Q: How does this antibody Fv sit on translation initiation factor 1A from Saccharolobus islandicus?

Target: MPKKDRAQEAPSRDVPKPEEGQTICVVKKMLGGDHLVVLCMDGKERLARIPGKIRKKMWMREGDVVLVGIWDFQPNRCDILYKYGNDEIKRLVNENIISREVIDQLRG

Starting design: VH: QVQLVQSGAEVKKPGASVKVSCKASGYTFTDDDTEWVRQAPRQGLEWMGEINIKLGYTRLNQKFKDRVTMTRDTSTSTVYMELSSLRSEDTAVYYCAREDTDEDKEYWGQGTLVTVSS VL: DIVMTQTPLSLSVTPGQPASISCRSSQSLLDFFGNTLLYWYLHKPGQPPQLLIYEASNRASGVPDRFSGSGSGTDFTLKISRVEAEDVGVYYCMQDLGMPSTFGGGTKVEIK

Co-folded model of the target and the binder:
């Protein structure tokens, strides 16, 4: 029965982790369209976009934890590469990729 | 009827700059991104970049990063692409395009031939 | 840059016969929403390019249903079930997942 018993057991495949040129951020503000303001673990605020064109509705909310790819020539710009679900965030914290305290600070 | 109308053909010398305009009519100008694509003679299509009309932010192909500028003027419903330090290999037809997500389609300008020759 | 490789470079097709064009990307084009950011264009002589297929398999508005796209990951196909004279031109695949957006080299389709 309890949904509590299954909260941790339904991880899907590998959770994407930051590679070179990538970092984890929190969505701070929706700018309309496919652009967002994110605040990243390095303390930097960036303008992010959601890749693609003629996209059907894309669901992003303030507080979402995301993986981004930082632009080489404009490091205050990035692309959204992945949106983490709650279970995936727990795995990132358990693997010491990002601490719960940092996530809470970025969320404000 | 939605239309993107581009400025006319241009002939330029190496080292000069060209500014191509793309004027939209028939719908609200500020909703979607405008992108620029070019095709040199006997070559394929090449993406140059895009501008978000509402916010004015650009995404530019790093191949051109120092030579291309994109701007918009919402009061005239016009987007501009400027390419500087022209070379003969910049001879191409330059197209603007606008997506329409609500209609699942794109609108394309008629193209602007830019010829760079001594 | 994500490299887009098209085959064949050209096709000569008898009117009414099917045609098939392949496109392969150097990396997966699947985004985190489950959409595949692969697009097909047709550039007819004397006209601007036109969008045929968005997100690998969806026909753009006004595109005849003889055009269909398929594929996932890195391998994609555009099919024309019955080629007509108006289908002559160069077909391009394009990705919009990475920065910059990139096109394939094109596939020229002609009528025999």
């Amino acid at each position: 029965m309890p949904k509590k018993d299954r909260a941790q057991e339904a991880p899907s495949r590998d959770v994407p982790k930051p590679e070179e040129g990538q970092t984890i951020c929190v969505v701070k503000k929706m700018l309309g369209g496919d652009h967002l303001v994110v605040l990243c673990m390095d303390g930097k605020e960036r303008l992010a976009r959601i890749p693609g064109k003629i996209r059907k509705k894309m669901w992003m909310r303030e507080g979402d934890v995301v993986l981004v790819g930082i632009w080489d020539f404009q490091p205050n710009r990035c692309d959204i590469l992945y949106k983490y679900g709650n279970d995936e965030i727990k795995r990132l914290v358990n693997e010491n990729i990002i601490s719960r305290e940092v996530i809470d600070q970025l969320r404000g | 009827q939605v239309q993107l109308v581009q400025s006319g053909a241009e002939v330029k010398k190496p080292g000069a700059s060209v500014k191509v305009s793309c004027k939209a009519s028939g719908y609200t100008f500020t909703d979607d991104d405008t992108e620029w694509v070019r095709q040199a003679p006997r070559q394929g299509l090449e993406w140059m970049g895009e501008i978000n009309i509402k916010l004015g932010y650009t995404r530019l192909n790093q191949k051109f990063k120092d030579r291309v500028t994109m701007t918009r003027d919402t009061s005239t419903s016009t987007v501009y692409m400027e390419l500087s330090s022209l070379r003969s290999e910049d001879t191409a037809v330059y197209y603007c395009a606008r997506e329409d997500t609500d209609e699942d389609k794109e609108y394309w300008g008629q193209g602007t031939l830019v010829t760079v020759s001594s | 840059d994500i490299v887009m490789t098209q085959t064949p470079l050209s096709l000569s097709v008898t009117p009414g016969q099917p045609a098939s064009i392949s496109c392969r990307s150097s990396q997966s084009l699947l985004d985190f929403f489950g959409n595949t950011l692969l697009y097909w264009y047709l550039h007819k002589p004397g006209q601007p390019p036109q969008l045929l297929i968005y997100e690998a398999s969806n026909r753009a508005s006004g595109v005849p249903d003889r055009f269909s796209g398929s594929g996932s990951g890195t391998d994609f196909t555009l099919k024309i079930s019955r080629v007509e004279a108006e289908d002559v031109g160069v077909y391009y695949c394009m990705q919009d997942l990475g920065m910059p957006s990139t096109f394939g080299g094109g596939t020229k389709v002609e009528i025999k």

A: Every structure and outcome here is computed, with no experiment to confirm it. Numbering is sequential along each chain, and residues without a VH or VL label are the target's.

The Fv surrounds the loop from P51 to K56. VH E35 and VH E106 form salt bridges with K53, while VH T101 and VL Y54 meet I54. On the flanks, CDR-H2 covers L31, H35 and L47, and VL F32 lies along L81 to K83.

Q: What does VL F33Q do?

A: It gives a predicted gain and becomes the incumbent. In CDR-L1, glutamine rests against M58 as phenylalanine did, so that contact apparently needs no ring, though the reason for the gain is unclear.

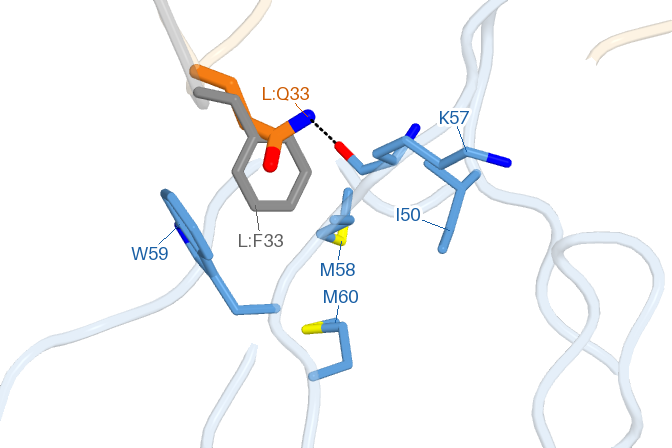
VL F33Q near target K57, M58 and M60, with the old side chain gray, the new orange and the target blue. Here and below, any dashes link polar atoms that lie close in one sampled model; the text goes by what most predictions agree on, which may be fewer bonds.

Q: And VH D31S, in CDR-H1?

A: The mutant ranks about the same and is not kept. Serine loses aspartate's hydrogen bond to the G33 backbone, but VH D32 picks one up, perhaps compensating.

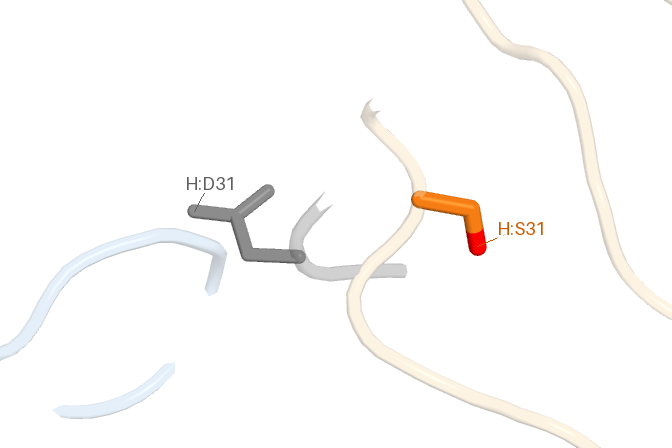
VH D31S, with the old binder overlaid on the new pose and no target residue close enough to draw.

Q: What about VH I53P with VL M99N?

A: Predicted affinity is higher, and both join the incumbent. Neither residue at VH 53 holds a target contact. In CDR-L3, methionine leaned on W71, whereas asparagine only grazes it and R49. The contacts don't show which mutation helps.

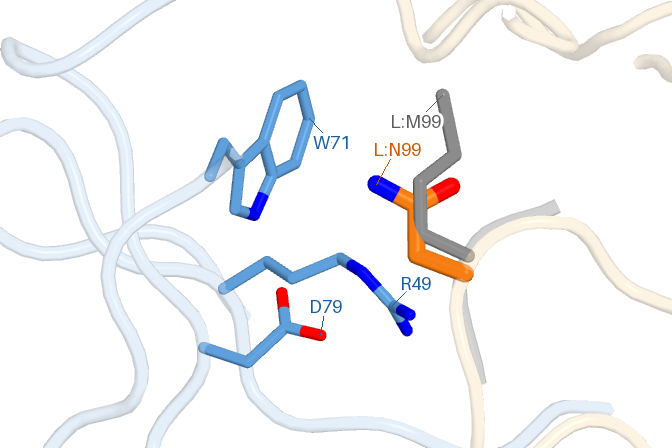
VL M99N beside target R49, W71 and D79.

Q: How do VH E99Y and VH T101Y fare in CDR-H3?

A: They rank worse. VH Y101 extends threonine's I54 contact to R55 and K56, but VH Y99 gives up glutamate's K53 contact and its hydrogen bond to the I54 backbone. Two rings may fit this basic loop poorly.

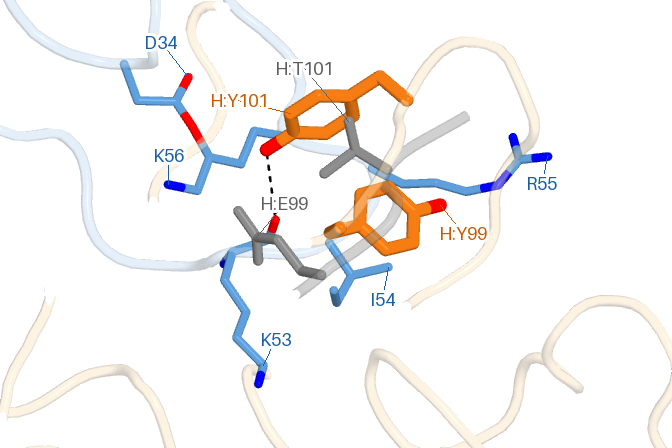
VH E99Y and VH T101Y with target D34 and K53 to K56.

Q: And VH T101Y with VH N52S?

A: This is a predicted loss. Tyrosine trades the I54 contact for a hydrogen bond to K57, while VH 52 stays marginal. VH E106 and VL L51 also leave I54. The ring may disturb the fit around the loop, though its effect is not isolated.

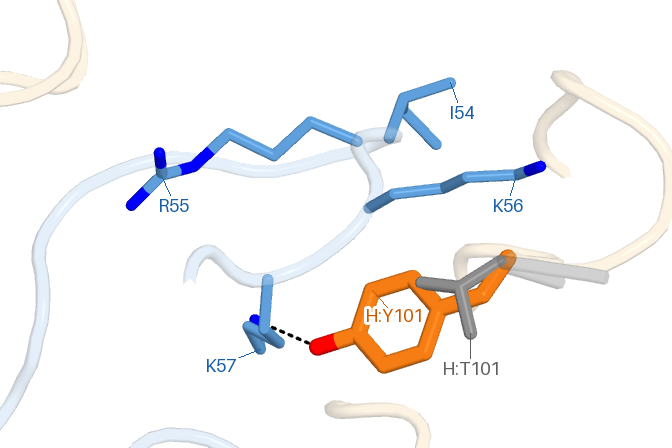
VH T101Y near target I54 to K57.

Q: What happens with VH D100V?

A: Predicted affinity is essentially unchanged, so the incumbent stays. Aspartate only brushed I54 and valine makes no lasting contact, suggesting this CDR-H3 side chain contributes little.

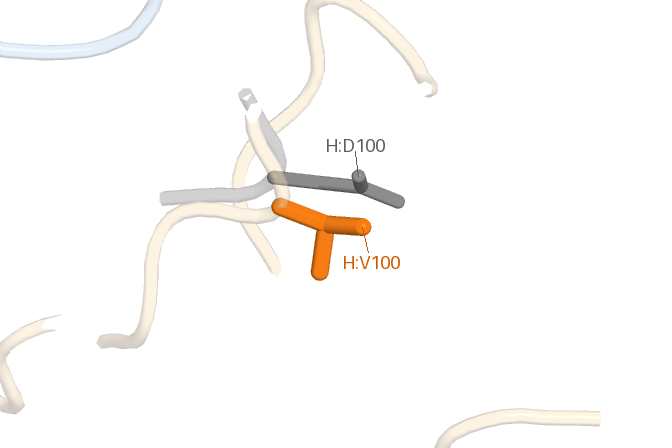
VH D100V, with no target residue close enough to draw.

Q: And VL L97V, in CDR-L3?

A: It ranks level with the incumbent. Leucine skimmed R49 and P51, and the shorter valine skims R49 and D79, so there seems to be little packing to lose.

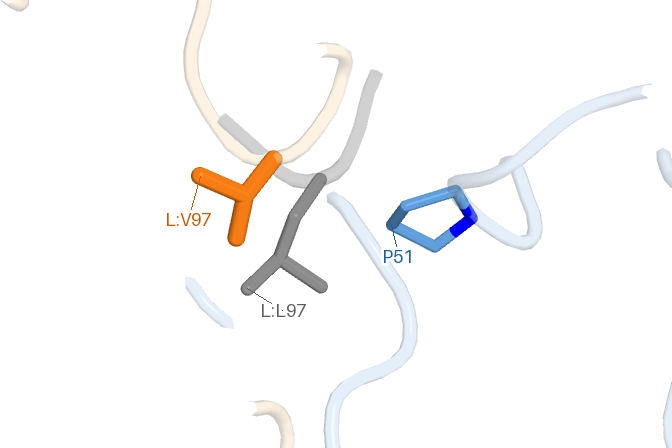
VL L97V beside target P51.

Q: What does VL N99I do?

A: The mutant is predicted to bind more weakly. Isoleucine presses against W71 and D79, where asparagine made only glancing contacts, and VH T58 loses its backbone hydrogen bond to R77. Extra bulk against W71 may unsettle the neighbouring contacts.

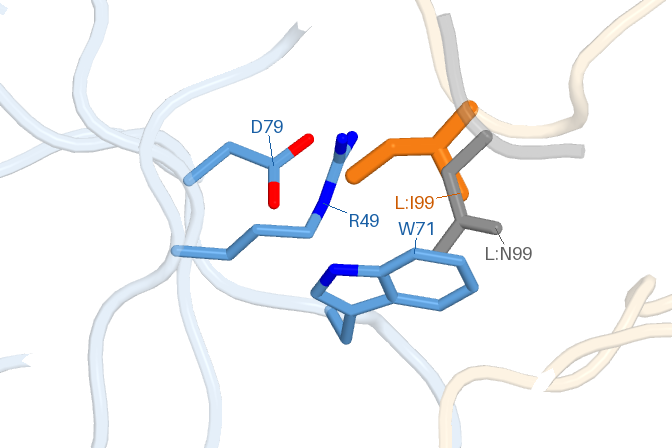
VL N99I among target R49, W71 and D79.

Q: How about VH D31S, VH D102E and VL Q33F together?

A: They make no appreciable difference to the ranking and are left behind. Serine gains a hydrogen bond to the G33 backbone, VH 102 stays out of contact, and the restored phenylalanine reaches I50 and M60, where glutamine now lacks a steady partner. Lost contacts with I54 may offset these additions.

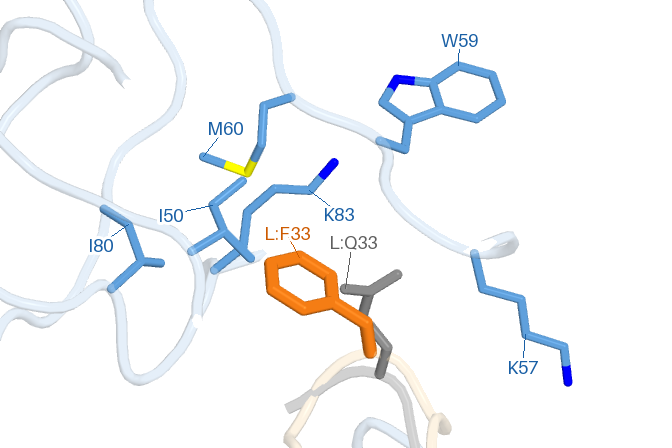
VL Q33F near target I50, M60 and I80.

Q: And VH Y57F with VL N99K?

A: Predicted affinity is slightly lower. In CDR-H2, phenylalanine keeps tyrosine's contact with L47 but loses H35. Lysine lies more firmly against W71 and R49 than asparagine, bringing positive charges together. Either could be responsible.

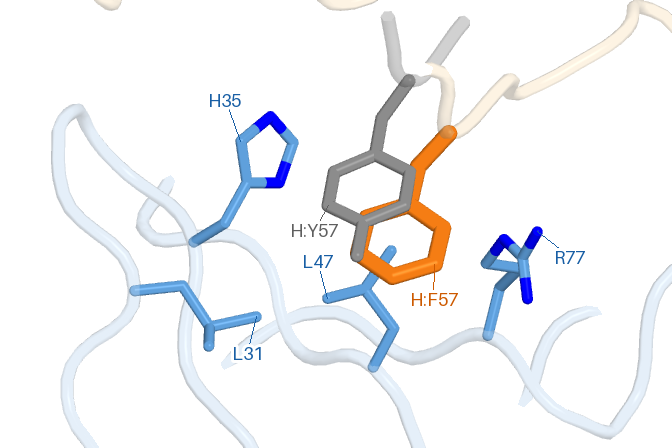
VH Y57F with target L31, H35, L47 and R77.

Q: What comes of combining VH L55D, VH Y57F and VH T101Y?

A: A large predicted loss. Aspartate replaces leucine's packing against L31 and H35 with a hydrogen bond to H35. Phenylalanine adds contacts with R49, W71 and R77, and tyrosine bonds to D34 and K56, while VL E55 loses its salt bridge to R55. Wider contact need not mean a better fit, and no single culprit is isolated.

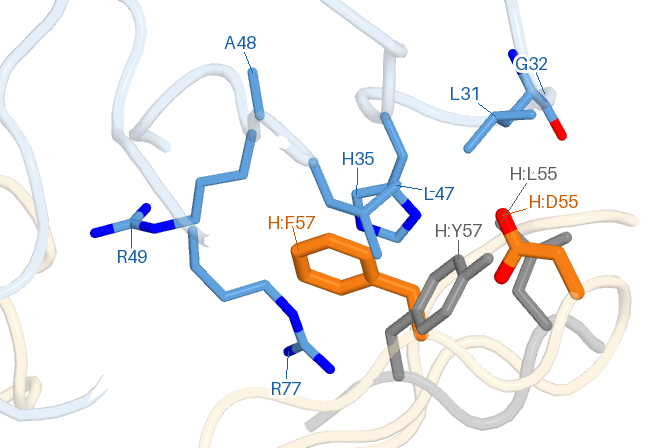
VH L55D and VH Y57F near target L31, H35, L47 and R49.

Q: And VH L55D with VH E99I and VH D102E?

A: The ranking hardly moves. Aspartate makes the same trade at H35, isoleucine lies against K53 and I54 without glutamate's backbone bond, and VH 102 remains free. Both VH L55 and VH E99 therefore seem replaceable in this combination.

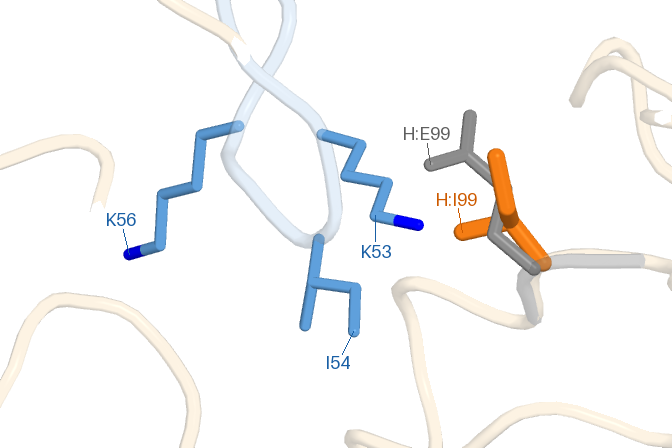
VH E99I beside target K53, I54 and K56.

Q: What about VH K105I?

A: It is neutral in the predictions. Lysine and isoleucine both merely brush I54, and removing this positive charge from CDR-H3 brings no evident benefit alone.

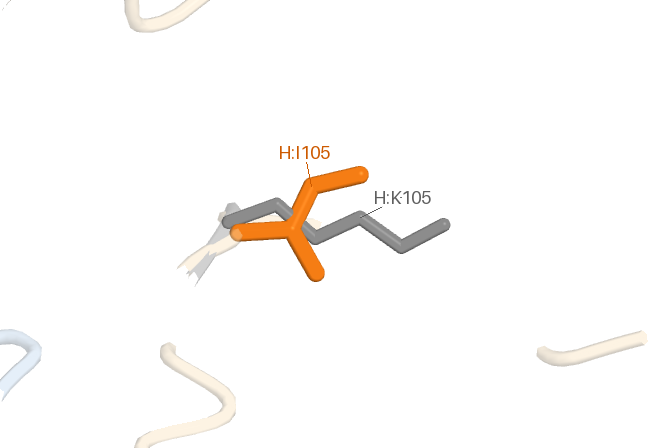
VH K105I, with no target residue near enough to show.

Q: What happens when VL Q33F is paired with VL N99Y?

A: Predicted affinity is far lower. Phenylalanine reaches I50, M60 and I80, while tyrosine leans on W71, which asparagine only grazed. As with VL N99I, VH T58 loses its backbone bond to R77. Since VL Q33F also appears in a neutral mutant, bulk at VL 99 is the likelier cause.

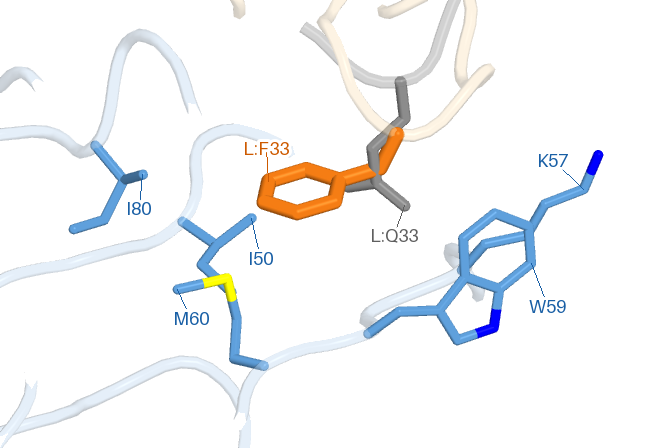
VL Q33F near target I50, M60 and I80.

Q: And VH L55R with VH D104W?

A: The mutant roughly ties with the incumbent, which stays. Arginine swaps leucine's packing for a hydrogen bond to the L31 backbone. Tryptophan settles on I54, which aspartate only grazed. The effects could be small or could cancel.

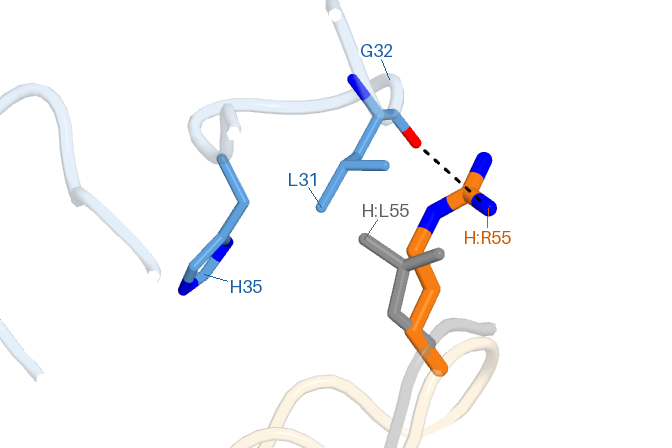
VH L55R near target L31, G32 and H35.

Q: How do VH D31S, VH D104L and VH K105E fare?

A: This mutant is predicted to bind more tightly and becomes the incumbent. Leucine nestles against I54 and R55, which aspartate scarcely reached, while serine just brushes G33 and glutamate I54. VL D96 also gains a backbone hydrogen bond with G52. Hydrophobic cover for I54 is a plausible reason, but the credit belongs to the set.

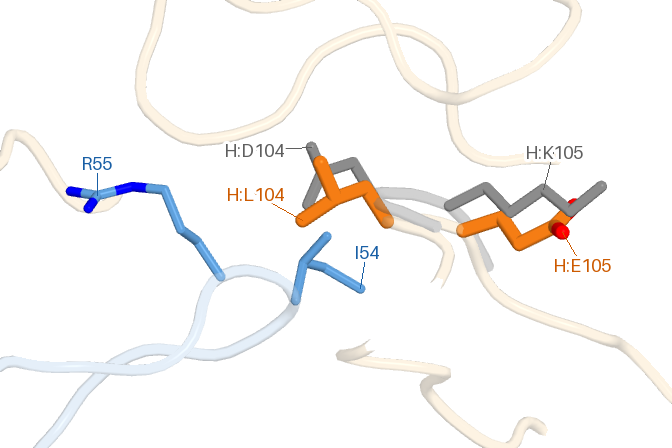
VH D104L and VH K105E beside target I54 and R55.

Q: What about VH E99D, VH T101H and VL F32W?

A: Together they rank worse. Aspartate forms a salt bridge with K53 but drops glutamate's bond to the I54 backbone. Histidine bonds to the backbone of K53 and R55 while giving up threonine's K56 contact. Tryptophan keeps phenylalanine's partners and adds I50. VL N35 loses its hydrogen bond to R55, so the larger side chains may disturb their neighbours.

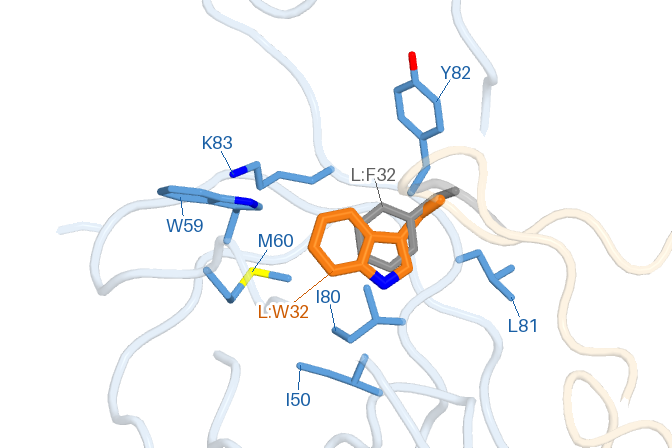
VL F32W with target I50, M60 and I80 to K83.

Q: And VH E99K, VH T101H and VL N35W?

A: The predicted loss is large, and the pose shifts. Lysine forms a salt bridge with D34 but puts a positive charge beside K53. Histidine leaves threonine's partners, I54 and K56, to bond with D34, G52 and R55. Tryptophan exchanges asparagine's hydrogen bond to R55 for contacts with R6 and K56. Reversed charge and added bulk may both contribute.

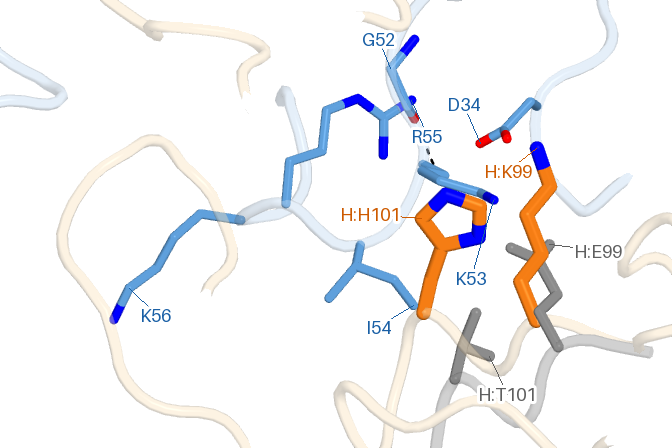
VH E99K and VH T101H with target D34 and G52 to K56.

Q: What do VH Y57F, VH D102E and VH L104D do?

A: The mutant is predicted to bind more weakly. Phenylalanine keeps tyrosine's contacts, but glutamate loses the salt bridge that VH D102 now makes with K56, and aspartate gives up leucine's packing against I54 and R55. Either loss could explain the result.

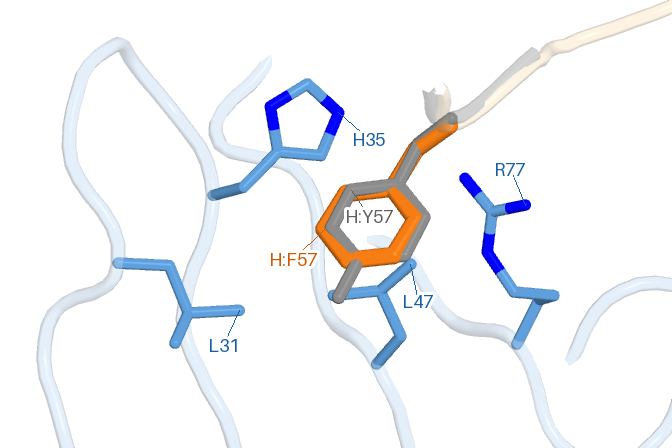
VH Y57F near target L31, H35, L47 and R77.

Q: Which design ranks best overall?

A: The incumbent carrying VH D31S, VH I53P, VH D104L, VH K105E, VL F33Q and VL M99N. It ranks far better than the start, and its interface is predicted with confidence.

Final design: VH: QVQLVQSGAEVKKPGASVKVSCKASGYTFTSDDTEWVRQAPRQGLEWMGEINPKLGYTRLNQKFKDRVTMTRDTSTSTVYMELSSLRSEDTAVYYCAREDTDELEEYWGQGTLVTVSS VL: DIVMTQTPLSLSVTPGQPASISCRSSQSLLDFQGNTLLYWYLHKPGQPPQLLIYEASNRASGVPDRFSGSGSGTDFTLKISRVEAEDVGVYYCMQDLGNPSTFGGGTKVEIK

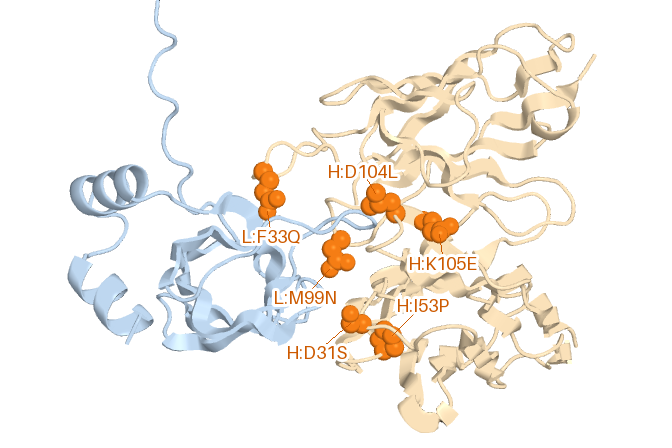
The final complex, with the target pale blue, the binder pale orange and the mutated side chains as orange spheres.

Q: What does this target want from a binder?

A: The predictions favor acidic side chains around the basic loop, with hydrophobic cover for I54. VH E35 and VH E106 pair with K53, VH D102 with K56, and VL E55 with R55 and K57, while VH T101, VH L104, VL L51 and VL Y54 surround I54. On the flanks, VH L55 and VH Y57 cover L31 and H35, and the aromatic VL F32 spans M60 and I80 to K83. Many of these positions go unmutated, so their roles rest on modelled contacts alone.

The predictions also favor compact, polar side chains at VL 99 and VH 101. They argue against bulk at VL 99, rings at VH 101 and phenylalanine at VH 57, though the last two appear only alongside other mutations. Extra contacts alone are a poor guide, since several mutants gain new ones and still rank worse.